Client: A phenylalanine on a target loop lies against one of my minibinder's helices. The target is a NAC domain-containing protein from Fagaceae, possibly just one domain.

Target: MALLNNMKDSSSSSNPDPDFLPIGYRFSPSPAQFVKLFLCNWILCRQLPLNHIKYIKYLFQLDADQVPKGQSKYICEDEAFYFTEINPNEMLSIRTTKNGYWETNGEEEEVIHGNNIVGFKTIWNFFWGRAPNGEISHWRIEEYRLHPSVIPADELSNSMMEKTGRCVACKIKNIEKEEEAYRFSMMETQTESDEMLDSSESDYDENIGGN

Starting binder: GVTEEMKKQRYRMIKVLQALGFEFDESEDPADQPLFTPEQIDELEELLKEMKEEGNADPEIIAALEALLEVAR

This is the structural model for those sequences.
């Protein structure tokens, strides 16, 4: 083992910083892991190993291009993961920044682990300018909040309930490539469905729509 | 030679890392080499020691790191 390390490790010459993990790994938690393994433990003030999630108190006050990204070799260049806190005035569907705003349609997707709901996911779209005349960008934030039932009963208090609503985990990403593929697919489908009666206009795939 | 024990150990390490929120690109896996350098193992051991001394860590995370180090050593 040690001999092979010395002879075959030449391809990892790009390792200038002390890293915990080998080349080829990326920090890419599933929604359930992001909520249960990271967000829950952050809310409970527990230690988080391998420190890849950063903290910004005012994440949604930043224009999308002001949010730092690609700050770890384990995270994709145009992605980042953050813990943040939500103010009461940010509970609306629009959160205004210096040069734009984040907007959601208000829908929450349940995050499931096993047969239990462990949290909720909200998609935020960044727009340049001011509502309602903003211009949509390719930047999205996936915001995750913890379901209070994940907190152990002996630690659940009124203040902890409030904390689960205020303290959230976020993944920022760029969907430019995904959106190009979606638009191309929709053009082909829309051409075919223009010949169909009632069902063609209503069958768009919501998994790809408008985010 | 071939060591089926090494392949099993590598697989277990990959599964533990996946449980901690990491994905692995198998196309970059030099399967005949250890996943971790000795320096990385030392850093993981120090991390685990600090977490146990603090006493404020998720037991599942502690167990995952212990399993990882057991296989890596």
């Amino acid at each position: 083992m040690a001999l092979l390390n010395n002879m075959k490790d030449s391809s990892s010459s790009s390792n200038p910083d002390p890293d915990f993990l080998p080349i080829g790994y990326r920090f890419s938690p599933s929604p359930a892991q992001f909520v249960k393994l990271f967000l829950c433990n952050w809310i409970l003030c527990r230690q988080l190993p391998l420190n890849h999630i950063k903290y910004i108190k005012y994440l949604f006050q930043l224009d999308a291009d002001q949010v730092p990204k690609g700050q770890s070799k384990y995270i994709c260049e145009d992605e980042a993961f953050y813990f943040t806190e939500i103010n009461p005035n940010e509970m609306l569907s629009i959160r205004t920044t210096k040069n734009g705003y984040w907007e959601t349609n208000g829908e929450e997707e349940e995050v499931i682990h096993g047969n239990n709901i462990v949290g909720f996911k909200t998609i935020w779209n960044f727009f340049w300018g001011r509502a309602p005349n903003g211009e949509i960008s390719h930047w999205r934030i996936e915001e995750y909040r913890l379901h209070p039932s994940v907190i152990p009963a002996d630690e659940l208090s009124n203040s902890m309930m409030e904390k689960t609503g205020r303290c959230v985990a976020c993944k920022i990403k760029n969907i430019e490539k995904e959106e190009e593929a979606y638009r191309f697919s929709m053009m082909e489908t829309q051409t075919e469905s223009d010949e169909m009666l009632d069902s063609s206009e209503s069958d768009y795939d919501e998994n790809i729509g408008g985010n | 030679g071939v060591t089926e024990e090494m392949k099993k150990q590598r697989y277990r390490m990959i599964k533990v890392l996946q449980a901690l929120g990491f994905e692995f690109d198998e196309s970059e896996d030099p399967a005949d080499q250890p996943l971790f350098t000795p320096e990385q193992i030392d850093e993981l051991e120090e991390l685990l020691k600090e977490m146990k001394e603090e006493g404020n860590a998720d037991p599942e995370i502690i167990a995952a790191l212990e399993a990882l180090l057991e296989v890596a050593r």

Consultant: That is target Phe20. Nearby, the binder's strand pairs with the target's around Arg26. Every structure and binding outcome here is computed, not measured.

Client: What about tyrosine in place of Gly21, glycine in place of Pro38 and phenylalanine in place of Asp58?

Consultant: Predicted affinity falls sharply, and no reliable pose emerges. In the binder's loops, Gly21 hydrogen-bonds to target Ser28's backbone and Asp58 to target Asn41; Pro38 has no steady partner. Aromatic bulk may disrupt either bond.

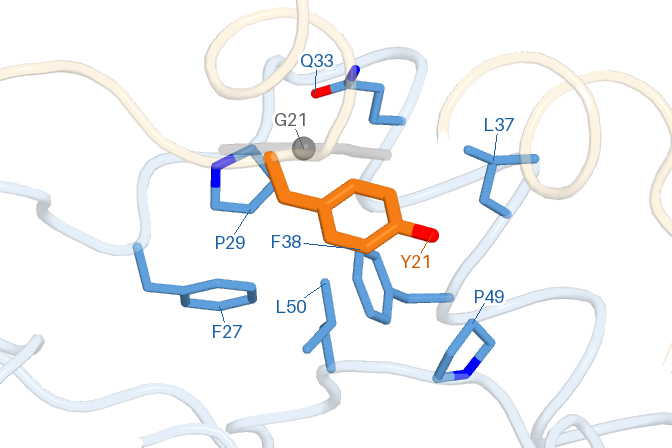
Tyrosine in place of Gly21 near target Phe27 and Gln33, with old side chains gray, new ones orange and target residues blue. In every panel, a dashed line is a polar contact in that particular model; the text goes by what most predictions agree on, which may be fewer bonds.

Client: Threonine in place of Ala19, glutamine in place of Asp25 and tyrosine in place of Leu44?

Consultant: Binding is much less likely, by the model, and placement is uncertain. The originals touch target Gln33, Gly24 and Phe20, respectively. Tyrosine on the second helix might crowd Phe20.

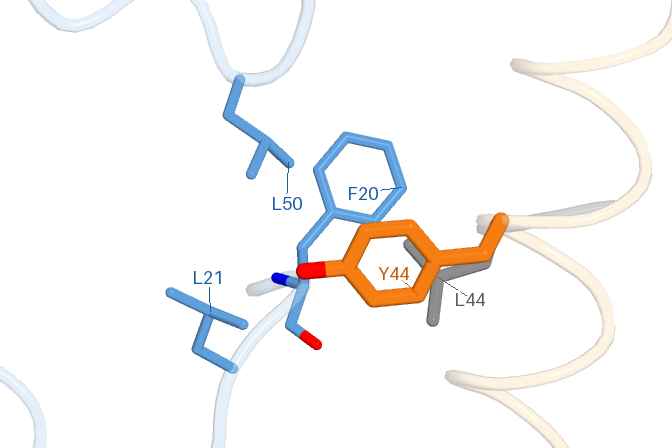
Tyrosine in place of Leu44, overlaid on the earlier pose, near target Phe20 and Leu21.

Client: Methionine in place of Leu17?

Consultant: Computed binding goes up, making this the parent sequence, on which further steps build. From the first helix, leucine touches target Tyr25; flexible methionine also reaches target Leu21. That apparently outweighs lost hydrogen bonds to target Gln33 and Ser28.

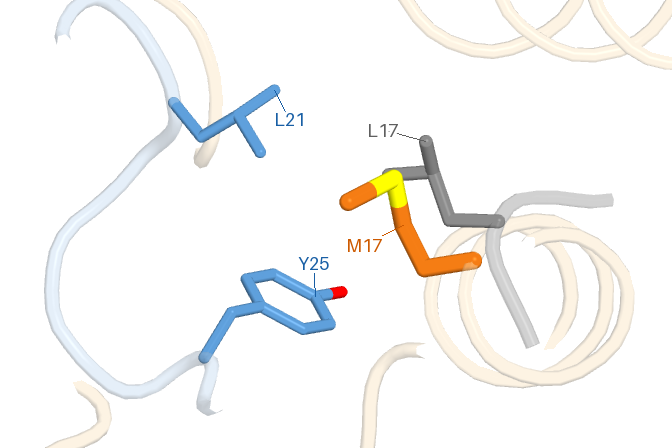
Methionine in place of Leu17, with target Leu21 and Tyr25.

Client: Proline in place of Phe36, lysine in place of Leu47 and valine in place of Ile61?

Consultant: Predicted affinity barely moves, so the parent stays. These positions give up target Leu21 and Pro22, Leu50, and Leu37, respectively. New contacts elsewhere, including binder Leu20 against target Pro49, may compensate.

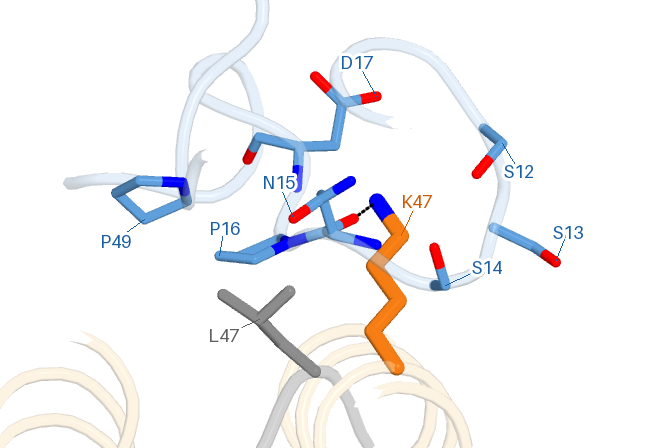
Lysine in place of Leu47, with target Pro16, Asp17 and Pro49.

Client: Aspartate in place of Leu20, aspartate in place of Glu43 and glutamine in place of Glu54?

Consultant: This is a far poorer predicted binder, with no dependable pose. The glutamates touch target Phe20 and Gln47. Binder Leu20 grazes target Leu37, Phe38 and Leu50, greasy surroundings that probably disfavor a charge.

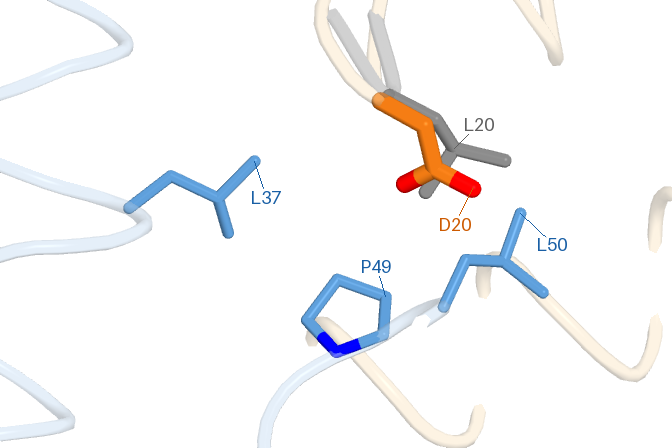
Aspartate in place of Leu20, near target Leu37, Pro49 and Leu50.

Client: Threonine in place of Leu20, leucine in place of Phe22 and asparagine in place of Glu43?

Consultant: Computed binding drops steeply, leaving placement unresolved. On the binder's strand, Phe22 nestles among target Leu21, Tyr25, Phe27, Leu50 and His52. Shrinking it and Leu20 together may remove too much nonpolar surface, though no single mutation can be blamed.

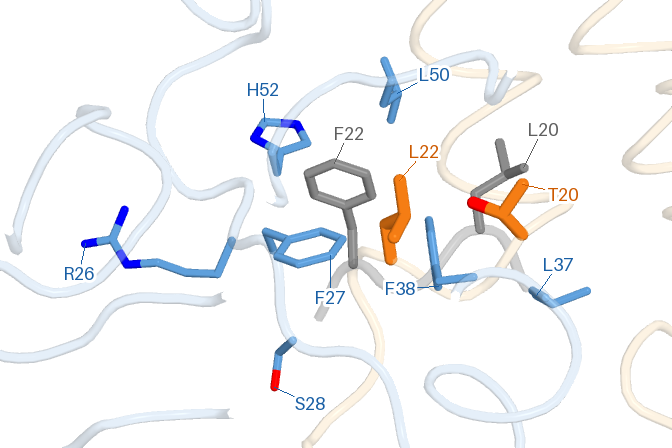
Leucine in place of Phe22 and threonine in place of Leu20, near target Phe27, Leu37 and Leu50.

Client: Leucine in place of Met17, glutamate in place of Phe22 and valine in place of Leu47?

Consultant: These are expected to reduce affinity greatly, and no convincing complex forms. Leu17 is tolerated in the starting design, so I suspect glutamate's charge in Phe22's hydrophobic pocket, or valine losing target Leu50.

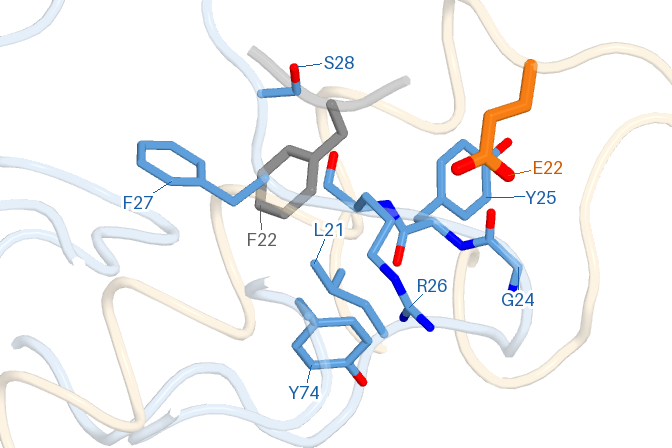
Glutamate in place of Phe22, overlaid on the earlier pose, near target Leu21, Tyr25 and Phe27.

Client: Leucine in place of Phe24, valine in place of Gln40, aspartate in place of Glu43 and valine in place of Leu65?

Consultant: Predicted affinity falls. Leu24 keeps target Gly24 and Tyr25, but Val40 cannot make glutamine's side-chain hydrogen bonds to the backbone of target Phe20 and Leu21. The shorter Asp43 and Val65 lose target Phe20 and Pro49, respectively, suggesting that reach matters.

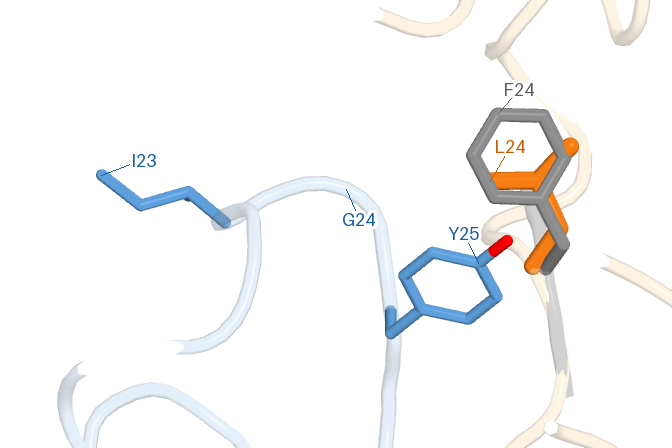
Leucine in place of Phe24, with target Gly24 and Tyr25.

Client: Isoleucine in place of Leu20, tyrosine in place of Phe36, isoleucine in place of Met51 and threonine in place of Ile61?

Consultant: The model finds this far less likely to bind and cannot place it reliably. Binder Leu20, Met51 and Ile61 line the target's Leu37 and Pro49 patch, while Phe36 covers target Pro22. Altered branching or added polarity may spoil the fit.

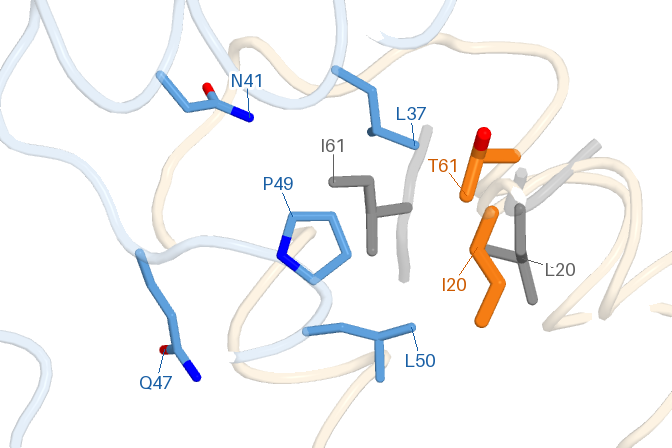
Isoleucine in place of Leu20 and threonine in place of Ile61, near target Leu37 and Pro49.

Client: Arginine in place of Phe24?

Consultant: Computed binding is essentially unchanged, and the parent stands. Arginine loses target Gly24 but still lies against Tyr25, so this strand position seems not to need a ring.

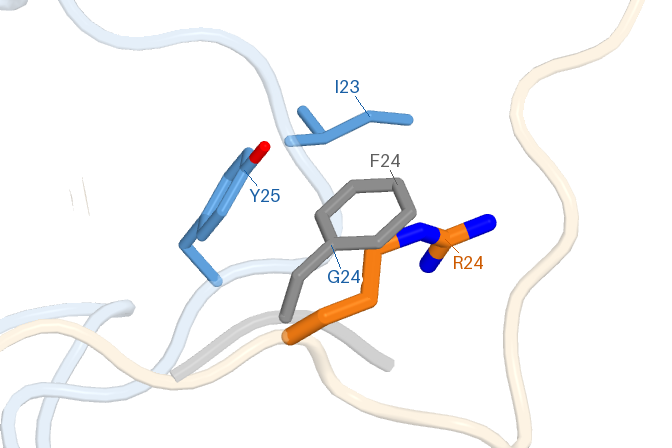
Arginine in place of Phe24, with target Gly24 and Tyr25.

Client: Isoleucine in place of Met17, lysine in place of Asn56 and glutamate in place of Asp58?

Consultant: Predicted affinity plunges, with no trustworthy pose. The binder's loop residues Asn56 and Asp58 hydrogen-bond to target Cys45, Gln47 and Asn41. Longer side chains may overshoot, and isoleucine may lack methionine's reach.

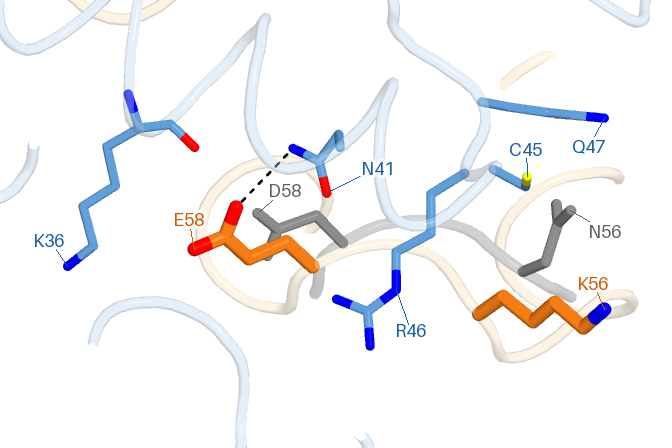
Lysine in place of Asn56 and glutamate in place of Asp58, near target Asn41, Cys45 and Gln47.

Client: Methionine in place of Leu44, leucine in place of Glu50 and glycine in place of Asp58?

Consultant: It is a much poorer predicted binder. Met44 keeps target Phe20 and position 50 still only brushes the target, but glycine loses the hydrogen bond to target Asn41. That is a plausible cause, though other contacts vanish too.

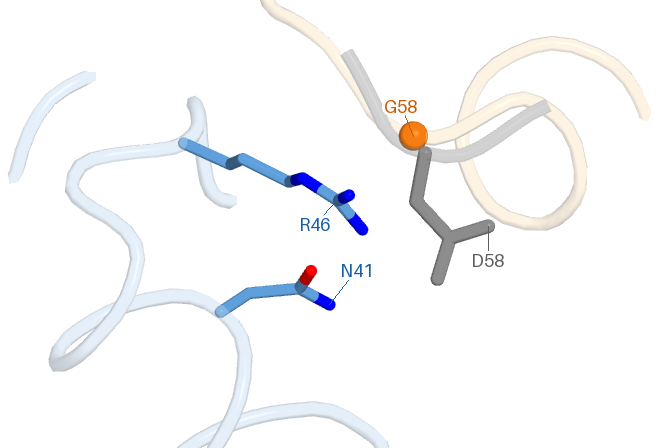
Glycine in place of Asp58, with target Asn41 and Arg46.

Client: Arginine in place of Glu23, isoleucine in place of Leu47 and phenylalanine in place of Glu54?

Consultant: Computed binding goes far down, and the pose is uncertain. Binder Leu47 and Glu54 touch target Leu50 and Gln47. Glu23 pairs backbones with target Arg26, which another arginine might repel.

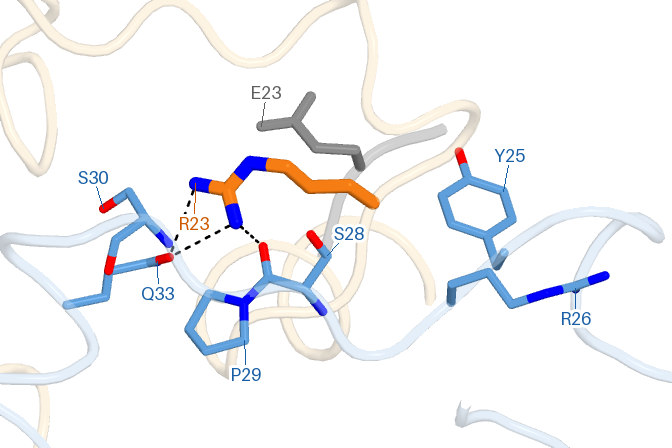
Arginine in place of Glu23, near target Arg26 and Ser28.

Client: Methionine in place of Ala19, methionine in place of Gln33 and valine in place of Ile61?

Consultant: Predicted affinity rises, and this becomes the parent sequence. Loop position 33, previously without a partner, now meets target Tyr25, perhaps adding useful nonpolar contact. Met19, like alanine, only skims target Gln33 and Leu37; Val61 keeps target Pro49 but loses Leu37. Their separate shares are unknown.

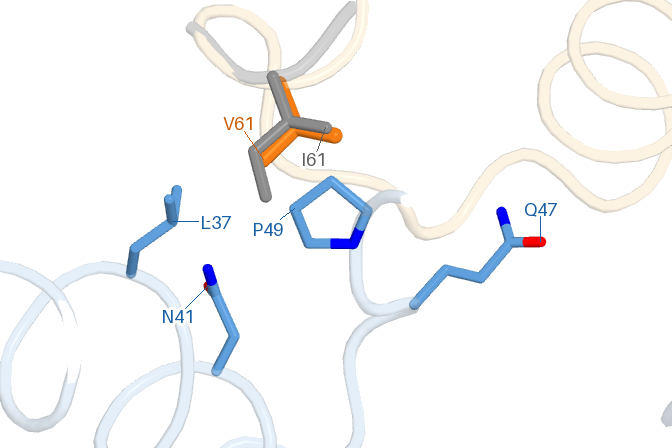
Valine in place of Ile61, with target Leu37 and Pro49.

Client: Lysine in place of Glu54?

Consultant: Predicted affinity holds level, so the mutation is not kept. Both side chains rest against target Gln47 from the second helix, suggesting that charge matters little here.

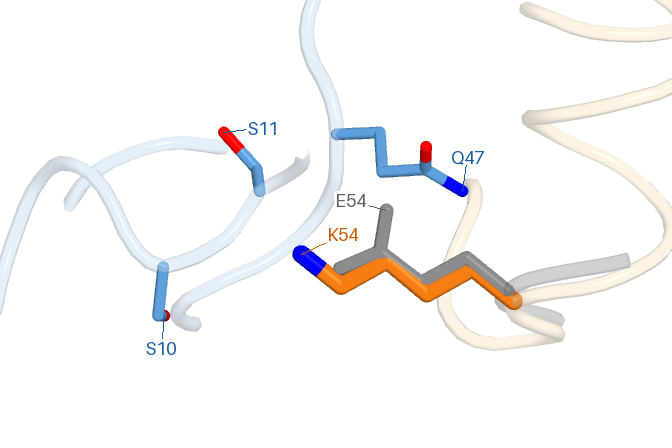
Lysine in place of Glu54, with target Gln47.

Client: Leucine in place of Phe22, asparagine in place of Phe36, isoleucine in place of Glu43 and lysine in place of Leu47?

Consultant: Together they are expected to enhance affinity, and all are kept. Leu22 loses target His52 and Tyr74 but retains the pocket's hydrophobic core. Asn36 trades packing for a hydrogen bond to target Phe20's backbone. Ile43 removes a negative charge near target Asp19 and covers Pro18 and Phe20. Lys47 lies along target Phe20 and Pro49, bonding to Leu48's backbone. Leu22 and Lys47 also appear in earlier steps that bring no gain, so context probably matters.

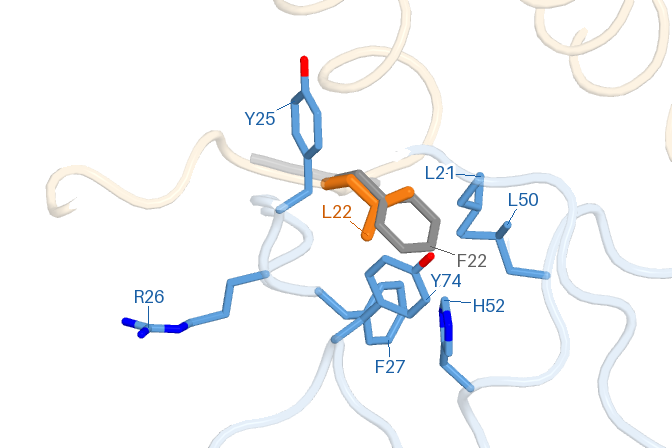
Leucine in place of Phe22, with target Tyr25, Phe27, Leu50 and His52.

Client: Which design is best overall?

Consultant: That one, a far better predicted binder than the start, with a confidently modelled interface.

Final binder: GVTEEMKKQRYRMIKVMQMLGLEFDESEDPADMPLNTPEQIDILEEKLKEMKEEGNADPEVIAALEALLEVAR

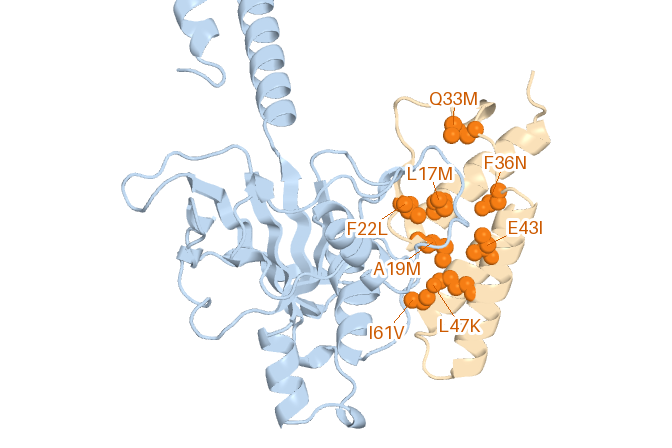
The final complex, target pale blue and binder pale orange, with side chains that differ from the start as orange spheres.

Client: What does this target want?

Consultant: The predictions favor hydrophobic cover for target Phe20, from binder Ile43, Leu44, Leu65 and Leu68, and for target Pro49, from Leu20 and Val61. Lys47 spans both. Around target Leu21 and Tyr25 they favor Met17, the only gain traced to one mutation, and leucine or phenylalanine at binder position 22.

Binder Gly21, Glu23 and Asp25 supply backbone pairing, while polar Asn36, Gln40, Asn56 and Asp58 add hydrogen bonds. Binder positions 24 and 54 tolerate some change. Avoid charge in the hydrophobic pocket, an acid near target Asp19, and replacing binder Leu20 or Asp58, though these cautions all come from combined mutations.